Scientist: The target is a DUF1488 domain-containing protein from Psychromonas: MNQAIIFSDNEKYNNLLQQVEFQAQSQGTLITCVISFNKLCQLTAQKIDNIAKNETTILELFELVRFDIEELAETLIKQQDFHPDGKVYLQNI

The starting minibinder is: SYYKELAMNIARDIWFFAKEHGFSEEILNLLRLVNAKVYMGEGLDQAVRNVERAIELAREGRYDPENKEIVLENLRRLLEVMKIVAREAQ

Predicted starting complex, target first:
Amino acid sequence: MNQAIIFSDNEKYNNLLQQVEFQAQSQGTLITCVISFNKLCQLTAQKIDNIAKNETTILELFELVRFDIEELAETLIKQQDFHPDGKVYLQNI
Amino acid sequence: SYYKELAMNIARDIWFFAKEHGFSEEILNLLRLVNAKVYMGEGLDQAVRNVERAIELAREGRYDPENKEIVLENLRRLLEVMKIVAREAQ
């Protein structure tokens, strides 16, 4: 049976690390997923210098490509492609 | 709101199914925009028109008949939910 992966609506921009952190739930386990600001710009075809680096703007970029992000995260989780810290990093793809 | 969350969930489900079954990038992009506009609570009238456009494209496209009907049925469901979302935002 295909196991559902559920993503929460609690994504947060970490300004120090310049990345969005969000949560996936797989088989009752909570997995932290990470996507960098640079990767978001790539996915949205935005020039890095043209984007204000504040939480509102960056989370709007995240939402514009949320489906693509979730597809990538699901693929990595199903492949068990975890960083040694237990997180899934989408910018390395 | 319940209807905002429902709309975003329906849009997600259609997007994944449509991508899996080779629906056009234009349809996929319209669904991305619907989800983003619902999230932001802005441009909801345009989001309704985006769903209507996606219905037109799915109807006109050369897709497997069974997959086409699944996408169309769920787009019609999304359209009805989006009308509620847009009305509630007024």

What is the site like?

Colleague: It is mostly helical and strongly acidic. The target's E60, E63, D68, E70, E71 and E74 surround its hydrophobic L64 and F67, with R66 alongside and D9 on a loop. The binder faces it with helices 1 and 2. Every structure and effect on binding here is a computed prediction, with nothing measured.

Scientist: In binder helix 1, R12 lies against target F67 and forms salt bridges with E70 and E74, while F16 rests on target E70 and E71. What do R12V and F16L do?

Colleague: That variant is expected to be a much weaker binder, and it has no reliable placement on the target. Valine cannot form the salt bridges and leucine lacks the broad ring, so either loss could be responsible.

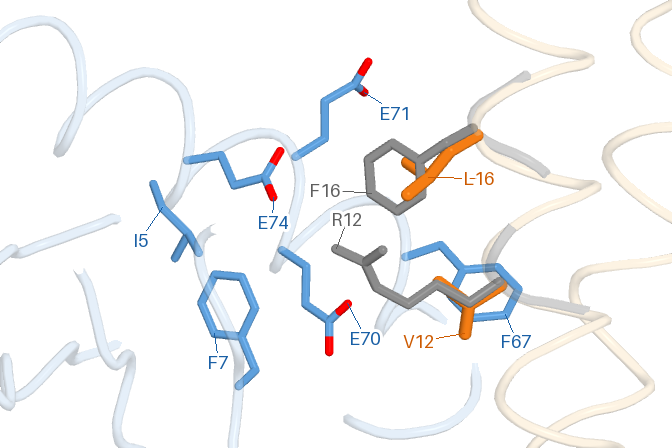
R12V and F16L are overlaid on the earlier pose near target F67, E70, E71 and E74, with old side chains gray, new ones orange and target residues blue. Throughout, dashed lines are the polar contacts of just the one model drawn; the description keeps to bonds found in a majority of the models.

Scientist: What about W15E with Y39N? Binder W15 covers target F67, D68 and E71, and Y39, on helix 2, leans on target E63.

Colleague: The prediction is a weaker binder. It sits differently, and neither new residue keeps a steady contact. Removing both rings probably costs packing, and the glutamate brings negative charge toward an acidic surface.

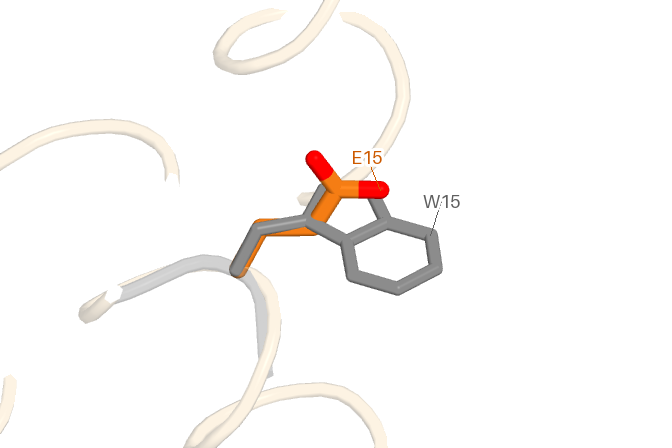
W15E is shown with the old binder laid onto the new pose and no target residue close enough to draw.

Scientist: On binder helix 2, L31 grazes target F67 and R32 pairs with target D68. How do L31F and R32Y fare?

Colleague: They are expected to give a much weaker binder, so the starting sequence remains the working design. No dependable pose emerges. Tyrosine cannot replace the charge pair, and the larger phenylalanine may fit poorly.

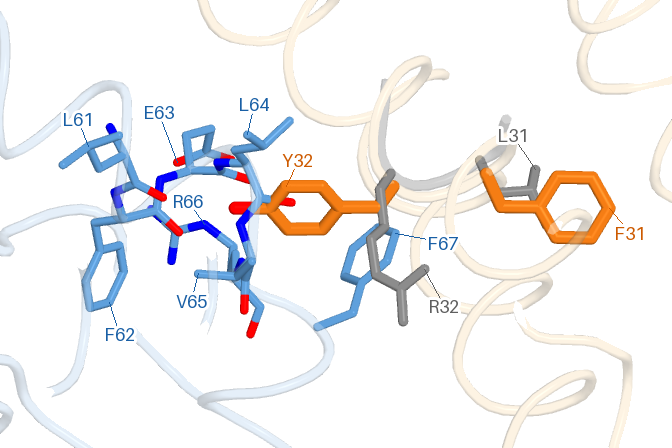
R32Y and L31F are overlaid on the earlier pose near target E63, L64 and F67.

Scientist: Binder E5, in helix 1, sits near the like-charged target D9, and binder E42, in a loop, has no steady contact. What happens with E5R and E42R?

Colleague: This is expected to be a stronger binder, and it becomes the working design. R5 just reaches target D9, and R42 forms a salt bridge with target E60. Binder N35 gains a hydrogen bond to the backbone of target E63, and binder Y39 now meets E60. Better charge matching plausibly helps in this setting, though neither mutation can be credited alone.

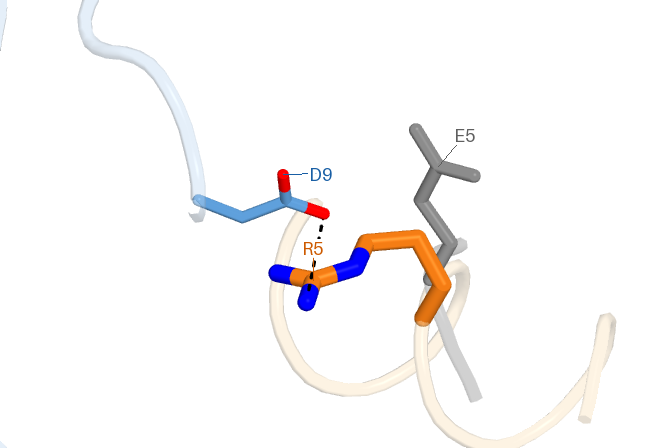
E5R is shown beside target D9.

Scientist: And M8R with M40L? Binder M8, in helix 1, brushes target E63 and F67, while M40, in helix 2, rests on target E60.

Colleague: Predicted binding is about the same, so neither is kept. R8 forms salt bridges with target D9 and E63 but lies near the positive R66, and L40 still meets target E60. Binder A11 gains packing against target F67, while binder F16 loses it and Y39 leaves target E60. The gains and losses may cancel.

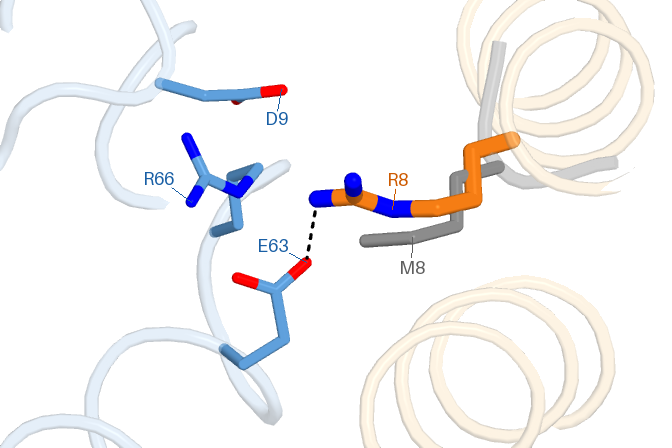
M8R is shown with target D9, E63 and R66.

Scientist: Suppose M40L, at that same E60 contact, comes with K68A. Binder K68 is in helix 4 and has no steady hold on the target.

Colleague: Then a much weaker binder is expected. L40 keeps its contact, A68 makes none, and binder Y39 slips off target E60. These contacts don't explain so large a drop.

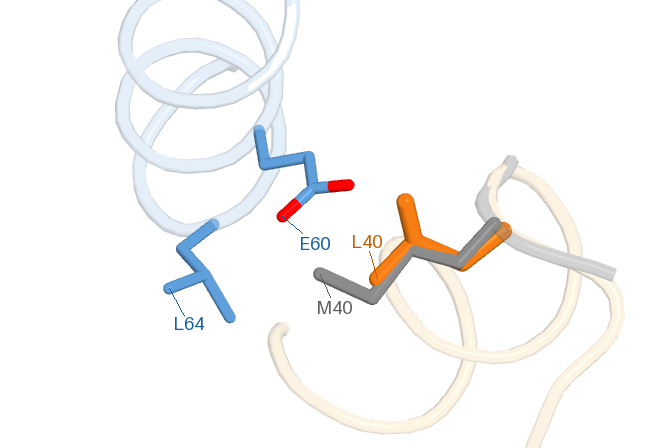
M40L is shown with target E60 and L64.

Scientist: In the working design, R12 touches target F67 and pairs with E70, and Y39 lies across target E60 and E63. What of R12D and Y39H?

Colleague: The variant is predicted to be a far weaker binder, with no trustworthy pose. Aspartate would put negative charge near target E70, probably turning attraction into repulsion. The smaller histidine may also give up packing.

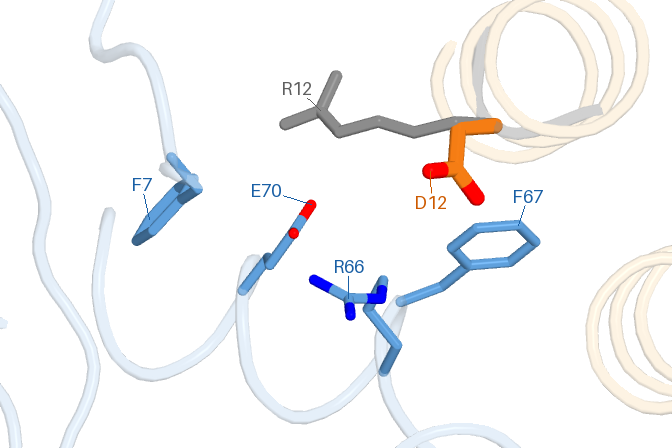
R12D is overlaid on the earlier pose near target F7, R66, F67 and E70.

Scientist: Binder A36, in helix 2, touches target L64, and binder N67, in helix 4, has no steady contact. What do A36L and N67D change?

Colleague: An equally strong binder is expected, more or less, and the working design stays. L36 reaches target E63 as well as L64, binder D67 makes no steady contact, and binder Y39 loses target E60. There seems to be room for a larger side chain at 36.

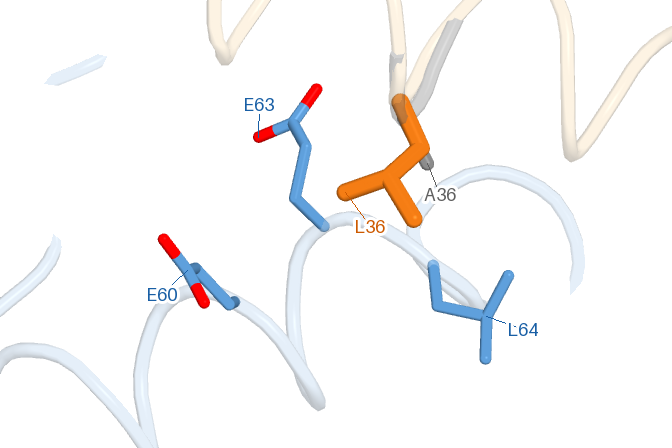
A36L is shown with target E60, E63 and L64.

Scientist: How about R12I with N35Y? Binder R12 meets target F67 and E70. N35, in helix 2, lies against target F67 and hydrogen-bonds to both the side chain and backbone of E63.

Colleague: This is expected to be a much weaker binder, and its placement is uncertain. Isoleucine has no charge to offer, and tyrosine is probably too long to reproduce asparagine's hydrogen bonds.

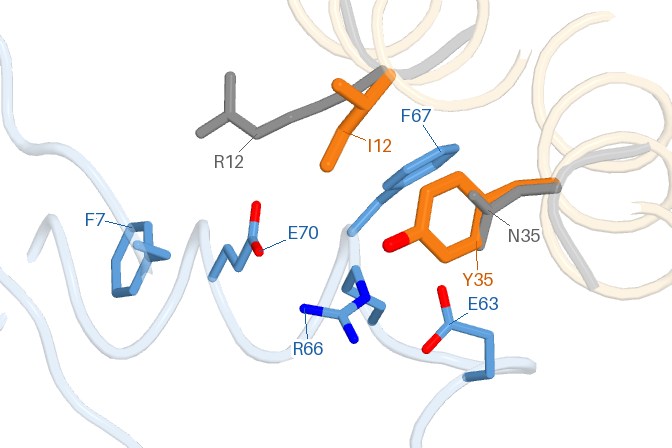
N35Y and R12I are overlaid on the earlier pose near target E63, R66, F67 and E70.

Scientist: Take L31M and Y39N, where binder L31 skims target F67 and Y39 covers target E60 and E63.

Colleague: The predictions make it a much weaker binder. M31 still skims F67. N39 touches and hydrogen-bonds to E63 but no longer reaches E60. Binder F16 also loses target F67, and N35 loses its bond to the target backbone. With position 31 little changed, the missing ring is the likelier cause, though it isn't isolated.

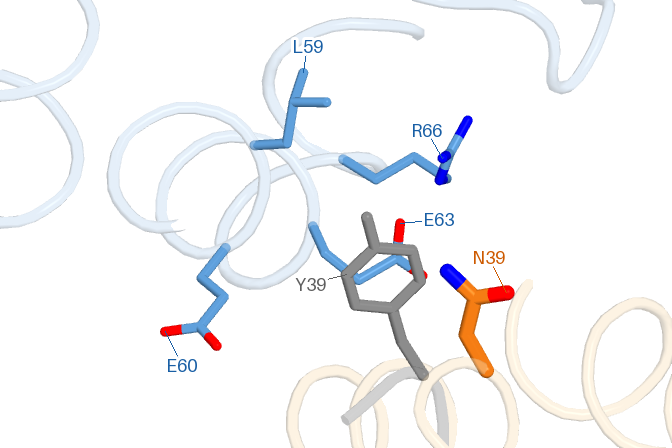
Y39N is shown with target L59, E60, E63 and R66.

Scientist: Binder A11, in helix 1, lightly touches target F67, and R32 has its salt bridge to target D68. What follows from A11M and R32Y?

Colleague: A far weaker binder is expected, without a reliable pose. Both variants carrying R32Y fare this way, which suggests the salt bridge matters, although methionine could also crowd F67.

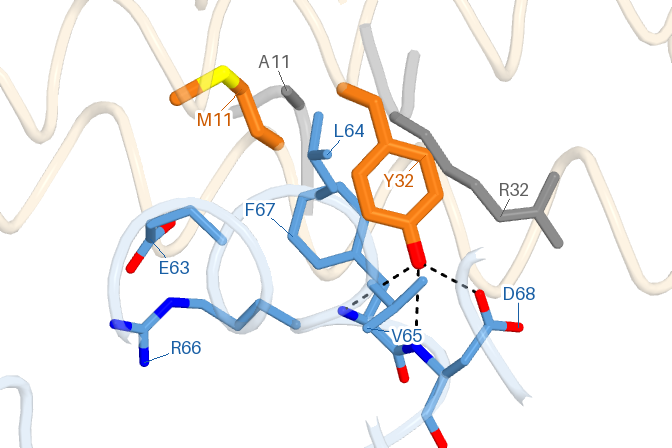
R32Y and A11M are shown with target L64, F67 and D68.

Scientist: What if M8R and A36L come together? Binder M8 brushes target E63 and F67, and A36 sits against target L64.

Colleague: The pair is expected to make a stronger binder, and both join the working design. R8 forms salt bridges with target D9 and E63, despite R66 nearby. L36 spreads over target E60, E63 and L64, and binder A11 settles against target F67. Each mutation made little difference with its earlier partner, so the charge pairing and added packing may work together, or those partners may have masked a benefit.

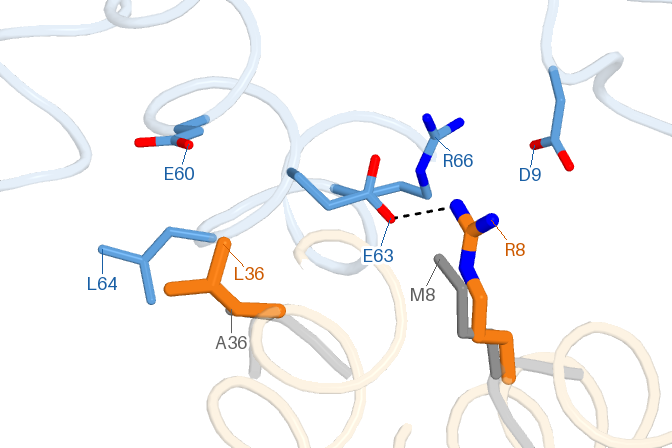
M8R and A36L are shown with target D9, E60, E63, L64 and R66.

Scientist: How does M40L do with R59E? Binder M40 still rests on target E60, and binder R59, in helix 3, has no steady contact.

Colleague: Expected binding is essentially unchanged, and neither is adopted. L40 keeps the contact and E59 makes none. Leucine appears tolerated at 40, which casts suspicion on K68A for the earlier drop.

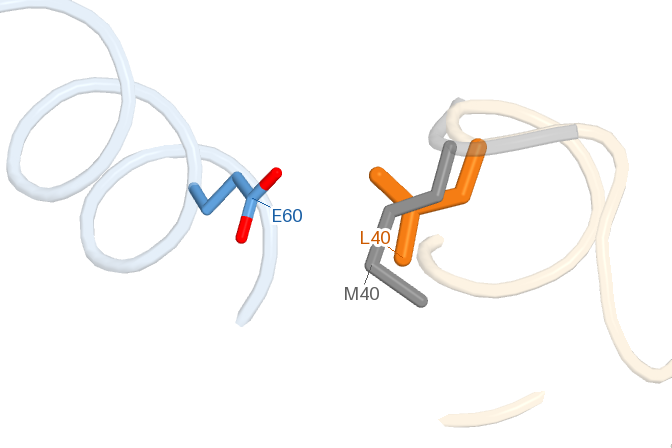
M40L is shown beside target E60.

Scientist: Consider F16L and N35Y. Binder F16 spans target F67, E70 and E71, while N35 bonds to target E63 and touches F67.

Colleague: That is predicted to be a much weaker binder, with no settled pose. Each mutation has already appeared in a similarly poor variant. Lost aromatic packing and lost hydrogen bonds are both plausible causes, and they can't be separated here.

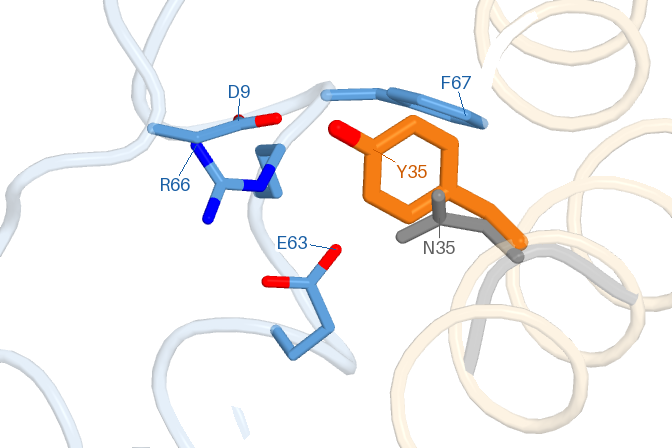
N35Y is overlaid on the earlier pose near target D9, E63, R66 and F67.

Scientist: Binder L36 covers target E60, E63 and L64, and M40 also touches E60. What about L36Y and M40I?

Colleague: A binder of similar strength is expected, so L36 and M40 stay. Both replacements contact the same target residues as before. This part of helix 2 seems to accept several side-chain shapes.

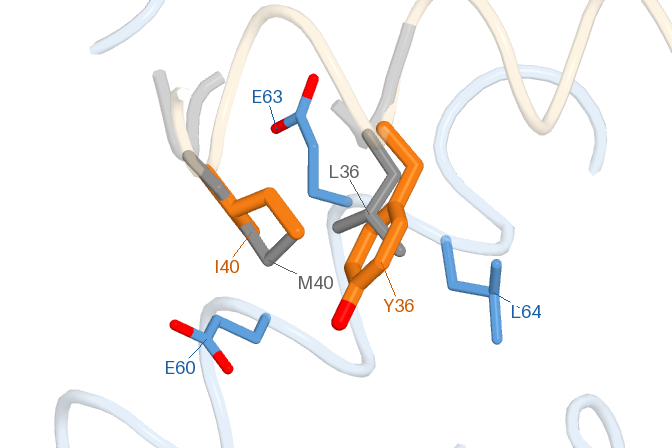
L36Y and M40I are shown with target E60, E63 and L64.

Scientist: And N35V with R42Y? Binder N35 holds target E63 and touches F67, and R42 pairs with target E60.

Colleague: This variant is expected to be a far weaker binder, and it cannot be placed with confidence. Valine's side chain makes no hydrogen bonds, and tyrosine removes a positive charge. Every variant replacing N35 falls sharply, which points toward that position, though each carries another mutation.

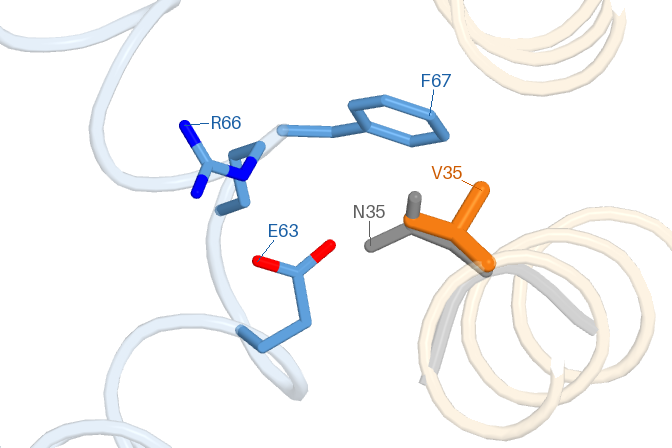
N35V is shown with target E63, R66 and F67.

Scientist: Binder R5 now forms a salt bridge with target D9, as R42 does with target E60. What do R5D and R42E do?

Colleague: Predicted binding stays about level, and the working design keeps its arginines. Neither acidic residue makes a steady contact, so those bridges look dispensable here, despite the earlier gain. Perhaps binder R8 and L36, which also reach D9 and E60 respectively, now compensate. This also makes N35V the likelier culprit in the previous variant.

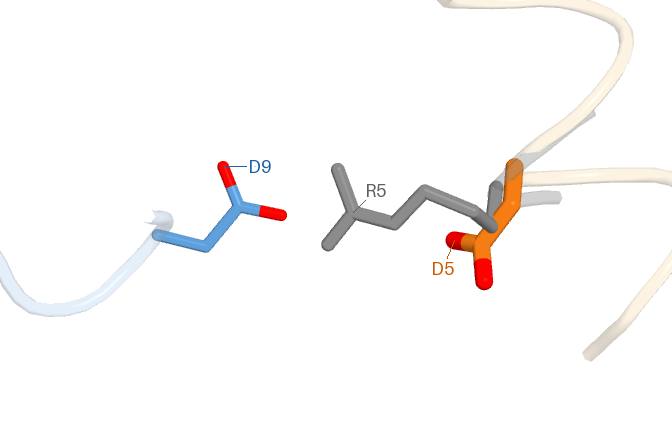
R5D is shown beside target D9.

Scientist: Which design comes out best overall?

Colleague: The one carrying E5R, M8R, A36L and E42R. It is expected to be a much stronger binder than the start, and its interface is predicted with confidence. Its sequence is: SYYKRLARNIARDIWFFAKEHGFSEEILNLLRLVNLKVYMGRGLDQAVRNVERAIELAREGRYDPENKEIVLENLRRLLEVMKIVAREAQ

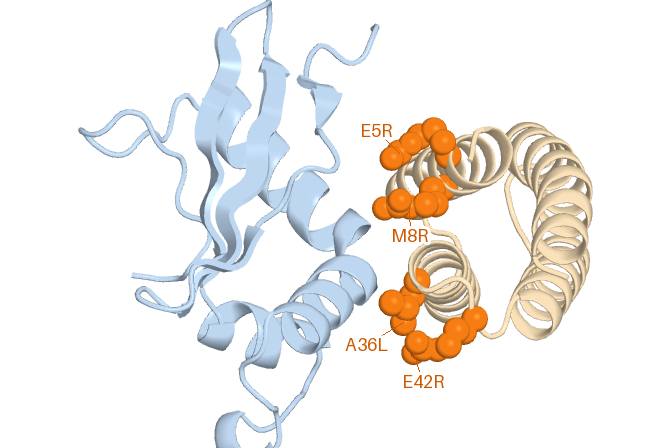
The whole final complex shows the target in pale blue and the binder in pale orange, with side chains that differ from the start as orange spheres.

Scientist: So what does this target want from a binder?

Colleague: The predictions favor close packing around target F67, surrounded by positive charges that meet the target's acids. On binder helix 1, that means aromatic W15 and F16 over target F67 and E71, with R12 and a small A11 also against F67. On helix 2, it means R32 for target D68, a compact, hydrogen-bonding N35 for target E63, and the Y39 ring alongside. Because the mutations come in pairs, these individual roles are inferences.

They also favor binder R8, reaching target D9 and E63, combined with a larger residue at 36, such as leucine or tyrosine, over target L64. Binder position 40 accepts methionine, leucine or isoleucine, and the arginines at 5 and 42 appear optional once R8 and L36 are present. The changes to avoid are acidic residues at binder positions 12 and 15, smaller replacements for the aromatic rings, and the loss of R12, R32 or N35.